# Designing a nanobody against ribosomal protein uS8

Our target was bacterial uS8, a protein of the small ribosomal subunit.

Here is its sequence: MTDPIADMLTRLRNAVAVKKPEVVLPFSAVKFSIAKLLEAEHYIKKAEKIEITARPHIRVELKYENGRPALNHLKRISKPGQKIYVNKENVPRVLNGFGLAIVSTSKGIMSSQQARQDKVGGELMCEIW

And here is the starting binder, a 126-residue nanobody: QVQLVESGGGLVQAGDSLRLSCAASGRTSGDYIVGWFRQALGKEREFVAVIRWSDGNTYYTDSVKGRFTISRDNAKNTVYLQMNSLKPEDTAVYYCARSEWKPGPRILRVSGYDYWGQGTQVTVSS

Predicted structure:
């Protein structure tokens, strides 16, 4: 029933809607991997692991260009009660390859482009554009 | 350095077609994107279309999808924007822009492009 990835995406979506400079989330390895991929793909400025009251968190520094958020659209695809899997041949192309699909594979959390190159499939986590 | 020169603008009537050209000079190897942007009087420059040089993949803003086609001619180092079924709302100065391919949202934004042409005026009368 609980979906921490959907919670992460909702918090990011809400923060950009009100133009916050950053968001702080409870840490998990999956969330952090997603955040680092968003950073590498230039959707956020920075993601870093921090501690607040001896508990790990993720600080996401949000990115805006001319008043417009770099994170335009975040869509949760796979859910705990309804997981969506793709093989290497079915990995989607968001915006004809100009957007980002994030896949959880046996080799880690990666972009759909990387999953295709590595010839792996996995769980389609979310789509970003 | 890369220099970009747009051509093909003009005055046409609604429903007409125009083809814009963006000729690049300078040596450009590698994987690039070329985008078309437009700026109507009193408005900010806005994204129209983009093509990725290596694979020819394209993306269009919703208001031109189905009417405009971006294409490339590798031999001439030129990108085209074929504009069909023109509307008065398409009236603007059209700019081509170019950058190395990098993933991310900047490909749809002015800030994502390193080189810009001078622009060519397209005017569509009703």
């Amino acid at each position: 029933m609980t979906d921490p990835i959907a919670d992460m995406l909702t918090r990011l979506r809400n923060a950009v809607a009100v133009k916050k400079p950053e968001v702080v989330l409870p840490f998990s390895a999956v969330k952090f991997s997603i955040a680092k991929l968003l950073e590498a793909e230039h959707y956020i400025k920075k993601a870093e692991k921090i501690e607040i009251t001896a508990r790990p968190h993720i600080r996401v520094e949000l990115k805006y260009e001319n008043g417009r958020p770099a994170l335009n659209h975040l869509k949760r695809i796979s859910k705990p009660g309804q997981k969506i899997y793709v093989n290497k041949e079915n990995v989607p192309r968001v915006l004809n390859g100009f957007g980002l699909a994030i896949v959880s594979t046996s080799k880690g959390i990666m972009s759909s482009q990387q999953a295709r190159q590595d010839k792996v499939g996995g769980e389609l986590m979310c789509e970003i554009w | 350095q890369v220099q970009l020169v747009e051509s093909g603008g003009g005055l046409v009537q609604a429903g007409d077609s125009l083809r814009l050209s963006c000729a690049a000079s300078g040596r450009t190897s590698g994987d690039y994107i070329v985008g078309w942007f437009r700026q109507a009087l009193g408005k900010e420059r806005e994204f129209v279309a983009v093509i990725r040089w290596s694979d020819g993949n394209t993306y269009y803003t919703d208001s031109v999808k189905g009417r405009f086609t971006i294409s490339r001619d590798n031999a001439k180092n030129t990108v085209y924007l074929q504009m069909n079924s023109l509307k008065p709302e398409d009236t603007a100065v059209y700019y081509c822009a170019r950058s190395e391919w990098k993933p991310g949202p900047r490909i749809l934004r002015v800030s994502g492009y390193d080189y810009w042409g001078q622009g060519t005026q397209v005017t569509v009368s009703s």

The site was made mostly of loops. On the target, L95, N96, G97 and F98 offered hydrophobic side chains alongside hydrogen-bonding groups. A more polar stretch held E65, R68, P69, A70, N72 and H73, and E41, H42, Y43 and W129 completed the surface. Numbering runs sequentially along each chain, without an antibody numbering scheme.

At the start, the binder gathered V50, R52 and Y59 from CDR2, and W101 and I107 from CDR3, around the target's F98. Its N57 and T58 hydrogen-bonded to the target's N96, while CDR3 reached across to the polar stretch.

Keep in mind that every structure and outcome here was computed, and none was measured. Each design was built on the best one so far, which I'll call the working design, and compared with it.

## 1. R106Q

R106Q in the binder was expected to raise affinity for the target. The arginine, in CDR3, had only grazed the target's E65, and the glutamine lightly touched H42 and K63 instead. Removing a positive charge near the target's K63 may have helped, though such faint contacts explain little. This became the working design.

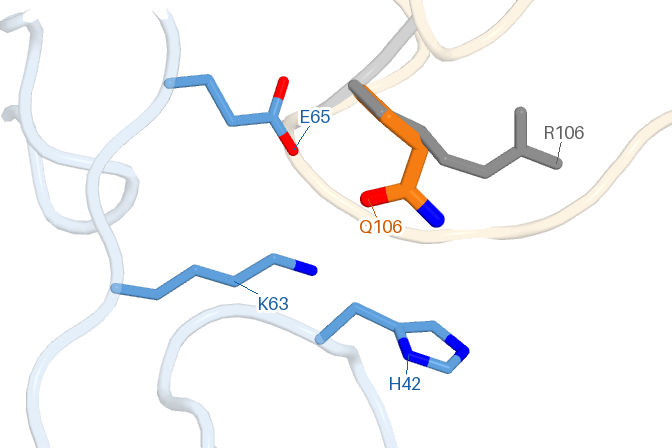
R106Q is shown near the target's H42, K63 and E65, with the old side chain in gray, the new one in orange and target residues in blue. Dashes in these pictures mark polar contacts in a single prediction; some don't hold up in repeat predictions, and the text doesn't count them.

## 2. I33L

From what the model said, I33L likely diminished binding. This CDR1 isoleucine just brushed the target's F98, and with leucine there was no reliable pose to inspect. The two side chains differ only in where they branch, so shape may have mattered here, perhaps in supporting the neighboring loops. We kept isoleucine.

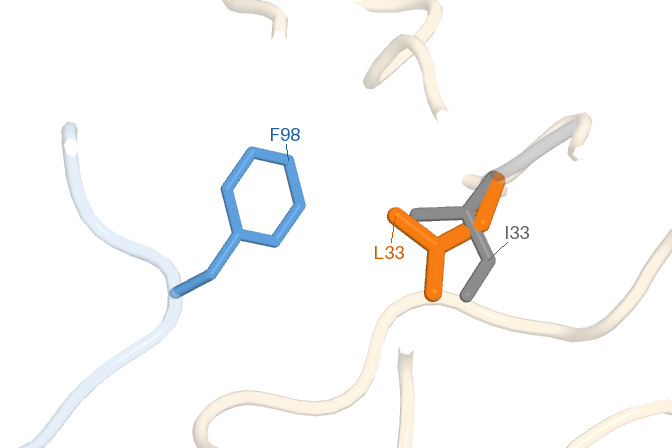
I33L is laid onto the earlier pose beside the target's F98.

## 3. R109Y

Applied to the working design, R109Y was predicted to disfavor binding. In CDR3, the arginine had hydrogen-bonded to the target's N72 and to the backbone of P69. The tyrosine variant could not be placed with confidence. A rigid ring with one hydroxyl probably could not replace arginine's flexible reach and several donors in this arrangement, and R109 stayed.

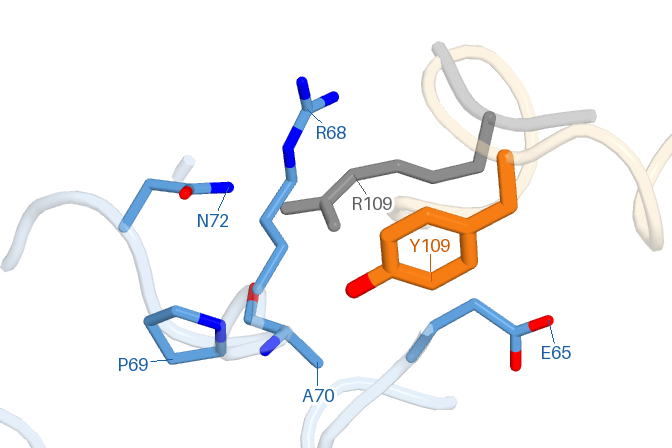
R109Y is shown with the target's E65, R68, P69, A70 and N72.

## 4. V50Q

For V50Q, the computed call was much worse. The CDR2 valine had rested against the target's F98, whereas the glutamine variant had no dependable pose. An aromatic face suits a compact hydrocarbon neighbor, and glutamine was plausibly both too long and too polar. The mutation was dropped.

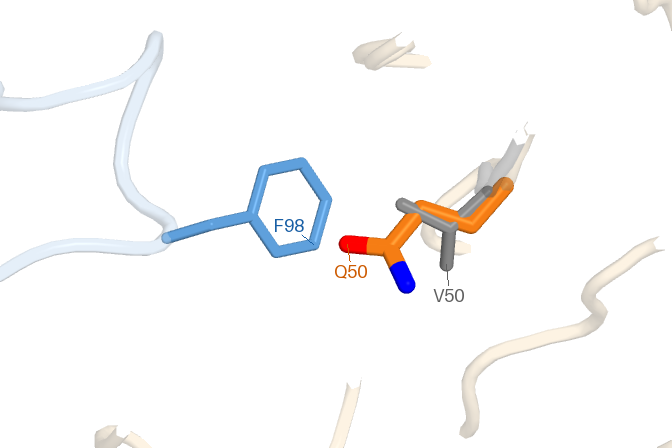
V50Q is overlaid on the earlier pose next to the target's F98.

## 5. T58V/G104M

The predicted verdict on T58V/G104M was strongly destabilizing for binding. The binder's T58, in CDR2, had hydrogen-bonded through its backbone to the target's N96. G104, in CDR3, had skimmed the target's E41, Y43 and F98. Valine retains that backbone group, while methionine adds a long side chain where there was none. With two changes and no trustworthy pose, this design alone could not assign blame, and we kept neither.

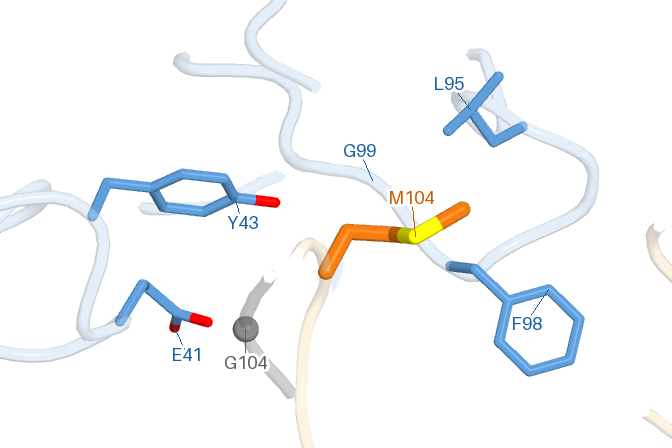
G104M is laid onto the earlier pose among the target's E41, Y43, L95, F98 and G99.

## 6. V50L

V50L was expected to lower affinity sharply. Leucine preserved the hydrophobic character of the valine that met the target's F98, yet the model could not settle on a pose. Put that beside glutamine, and you see that both replacements were longer than valine. My inference is that space was tight, so hydrophobicity alone was not enough. Valine remained.

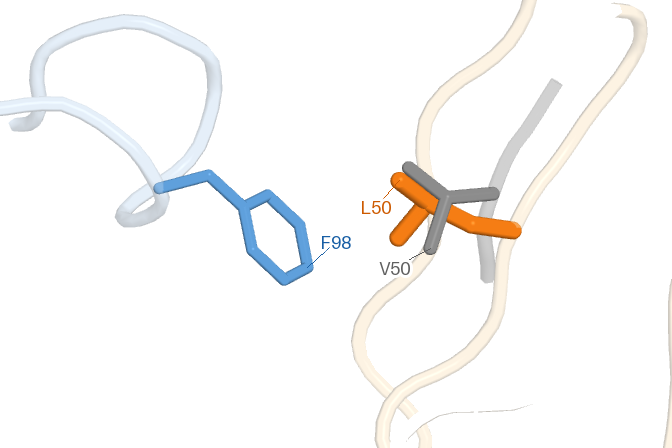
V50L is shown beside the target's F98.

## 7. Y59P

According to the model, Y59P likely weakened binding. The CDR2 tyrosine had lain against the target's L95 and F98, and the proline variant gave no convincing complex. Proline removes a backbone donor and restricts the chain, which may have disturbed the neighboring T58 and its bond to the target's N96. We set it aside.

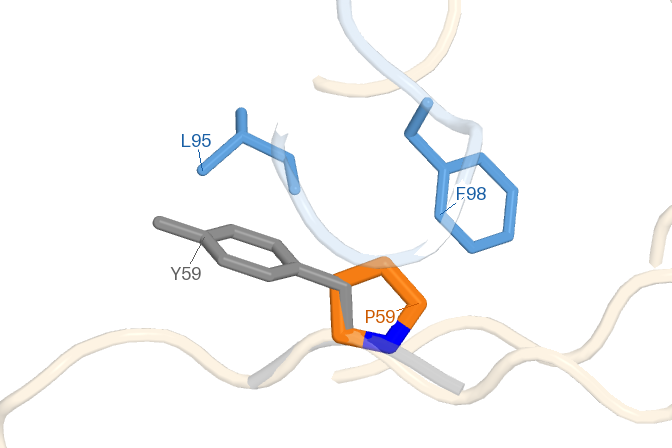
Y59P is overlaid on the earlier pose with the target's L95 and F98.

## 8. Y59N

In the working design, Y59N was predicted to be roughly neutral for binding. Asparagine still met the target's F98, although it gave up tyrosine's contact with L95. So the aromatic ring appeared dispensable, which suggests that proline's problem went beyond losing it. With no clear gain, tyrosine stayed.

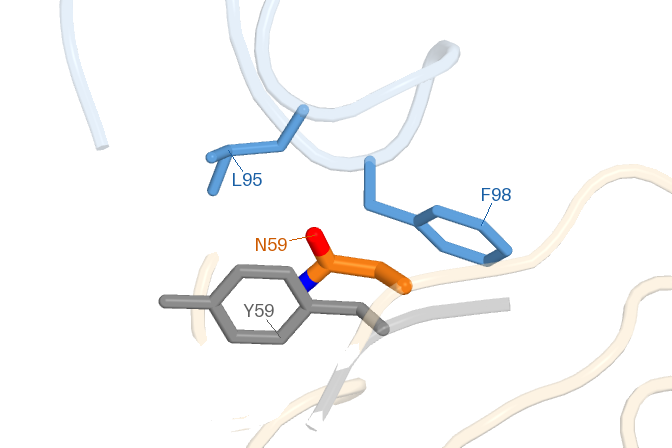
Y59N is shown against the target's L95 and F98.

## 9. Y59R

The model's call on Y59R was far worse. Tyrosine's packing against the target's L95 and F98 gave way to an uncertain pose. Since asparagine had been tolerated, polarity alone was an unlikely cause. A long, charged side chain may have been hard to accommodate against this hydrophobic patch, and we discarded it.

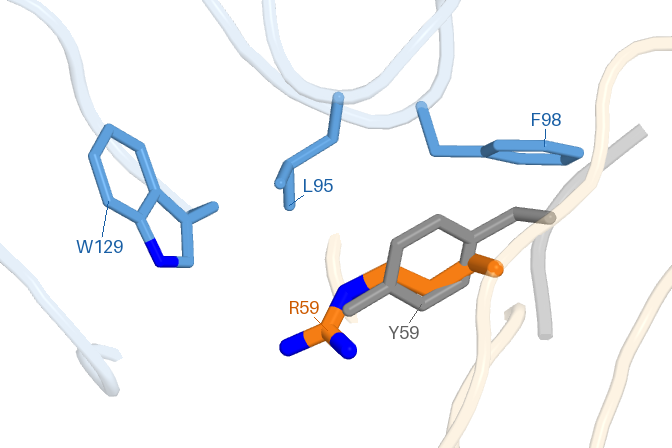
Y59R is shown with the target's L95, F98 and W129.

## 10. I33L/S111G

I33L/S111G was computed to destabilize binding severely. Beyond altering the light touch of the binder's I33 on the target's F98, it removed the hydroxyl of S111, a CDR3 residue that had hydrogen-bonded to the target's E65. No reliable pose emerged. The predicted loss exceeded that of I33L alone, so glycine probably added a cost, through the missing bond or a floppier loop. Neither mutation went forward.

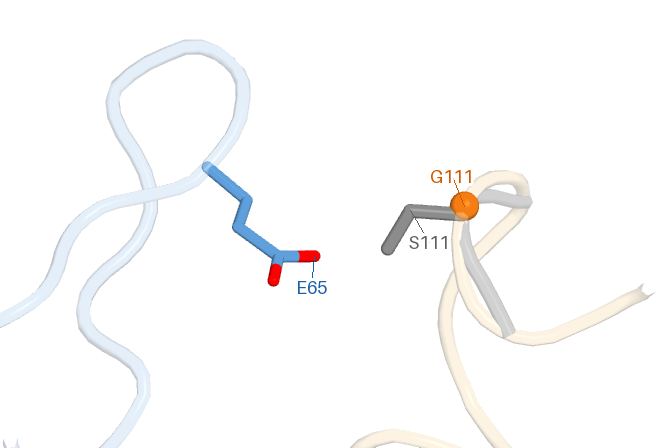
S111G is laid onto the earlier pose near the target's E65.

## 11. G104M

On its own, G104M was expected to reduce affinity greatly. Glycine had sat lightly against the target's E41, Y43 and F98, and methionine left the complex poorly defined. The loop probably needed glycine's small size or its backbone freedom. This mutation could therefore account for the result in design 5, leaving the effect of T58V unknown. We retained glycine.

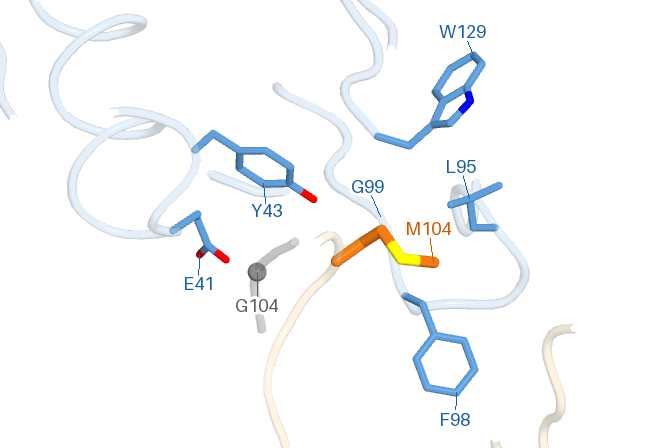
G104M is overlaid on the earlier pose amid the target's E41, Y43, L95, F98, G99 and W129.

## 12. R109H

Going by the model, R109H likely diminished binding by a wide margin. Histidine can form hydrogen bonds, but it is shorter than arginine and usually uncharged. It yielded no credible pose, and I suspect that, like tyrosine, it could not bridge the target's N72 and P69 backbone in this arrangement. The working design stood.

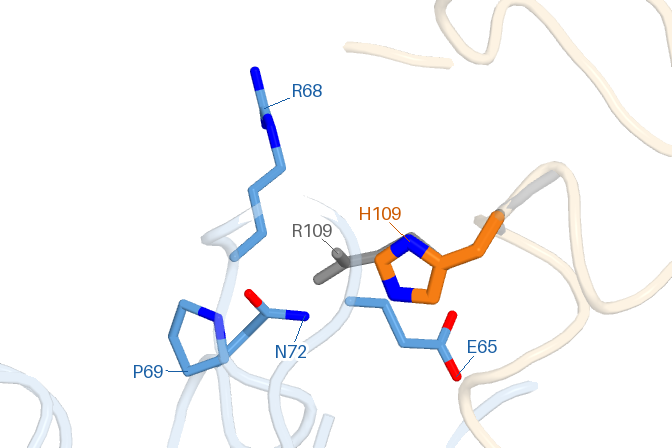
R109H is shown near the target's E65, R68, P69 and N72.

## 13. P105T

Applied to the working design, P105T was predicted to favor binding strongly. The CDR3 proline had nestled against the target's H42, Y43 and A70, but threonine made no steady contact at all. So where did the gain come from?

The pose shifted. The binder's N57 gained another hydrogen bond to the target's N96 and packed against F98, and the binder's K102 came to rest on the target's E65. Meanwhile, the bonds from R109 to the target's P69 backbone and from S111 to its E65 disappeared. Releasing proline's constraint plausibly let the loop settle into a better overall fit. We carried P105T forward with R106Q.

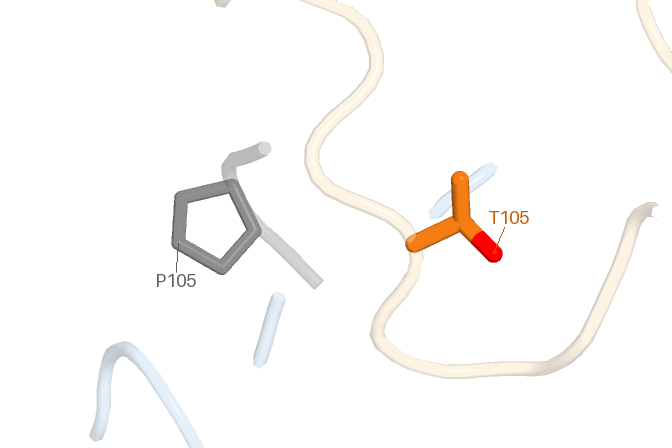
P105T is shown with the old binder laid onto the new pose, and no target residue is close enough to be drawn.

## 14. Q106N

For Q106N, the computed call was worse. In the shifted pose, the binder's glutamine leaned on the target's N72 and hydrogen-bonded to H73. Asparagine kept the packing but lost the bond. It carries the same amide on a chain one carbon shorter, so reach was the likely issue. Glutamine stayed.

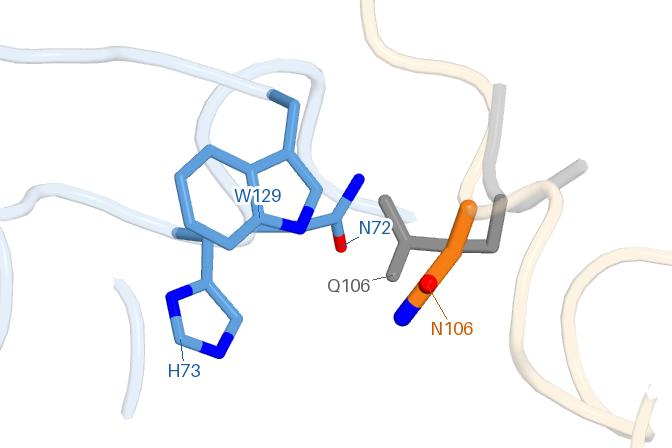
Q106N is shown with the target's N72, H73 and W129.

## 15. I107F

The predicted verdict on I107F was heavily destabilizing for binding. Like isoleucine, phenylalanine at this CDR3 position packed against the target's L95 and F98. Next door, however, the binder's Q106 lost its hydrogen bond to the target's H73. The larger ring may have nudged the loop out of place, so we did not keep it.

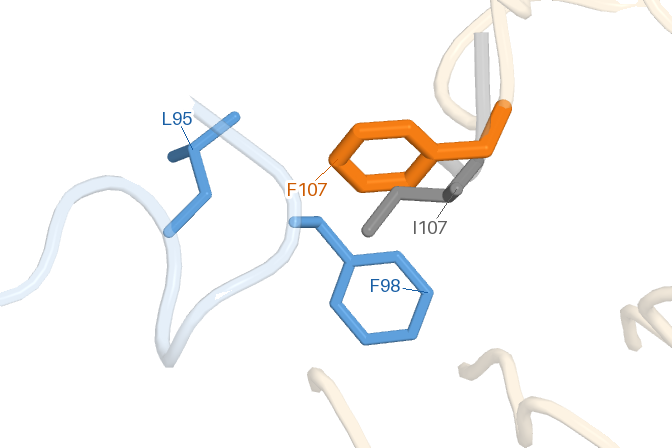
I107F is shown against the target's L95 and F98.

## 16. I107L/R109E

I107L/R109E was expected to raise affinity. Leucine maintained the packing on the target's L95 and F98 without phenylalanine's bulk. The binder's R109, which by now hydrogen-bonded to the target's H73, became a glutamate with no steady contact. Those contacts don't explain the gain, and neither mutation was tried alone, so neither gets the credit. Both were kept.

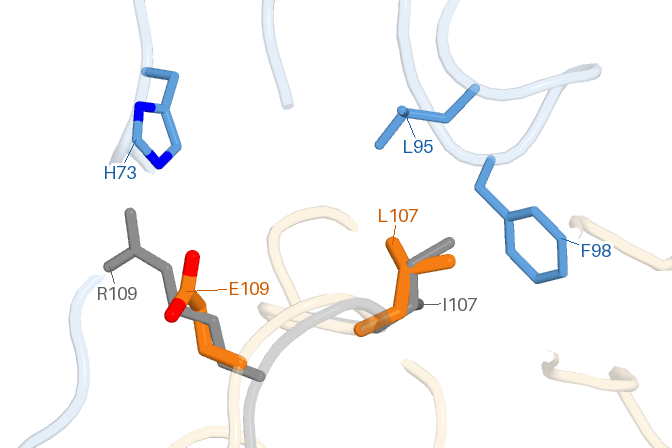
I107L/R109E is shown with the target's H73, L95 and F98.

## What the target asked of a binder

The best design overall carried P105T/R106Q/I107L/R109E. It had a confidently modelled interface and was predicted to bind far better than the start.

Here is its sequence: QVQLVESGGGLVQAGDSLRLSCAASGRTSGDYIVGWFRQALGKEREFVAVIRWSDGNTYYTDSVKGRFTISRDNAKNTVYLQMNSLKPEDTAVYYCARSEWKPGTQLLEVSGYDYWGQGTQVTVSS

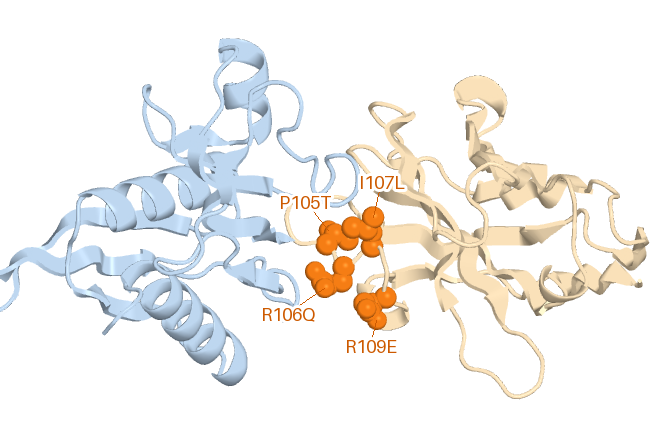
The whole final complex is shown with the target in pale blue, the binder in pale orange and the side chains that differ from the start as orange spheres.

So what should you take away? The predictions favored a close-fitting cluster around the target's F98, built from the binder's V50, R52, N57, Y59, W101 and L107, with N57 and T58 bonding to the target's N96. Position 50 preferred compact valine, 107 an aliphatic side chain, and 33 isoleucine over leucine. Position 59 accepted tyrosine or asparagine.

Along the polar stretch, the favored design paired the binder's K102 and D114 in salt bridges with the target's E65 and R68, respectively. The backbones of G104 and S111 bonded to the target's N72 and R68, and position 106 needed glutamine's reach to the target's H73. Threonine at 105 was favored over proline, apparently for the pose it allowed, and in that pose arginine at 109 was no longer required.

The predictions argued against extra bulk at binder positions 50, 104 and 107, proline or arginine at 59, and, in the original pose, tyrosine or histidine at 109.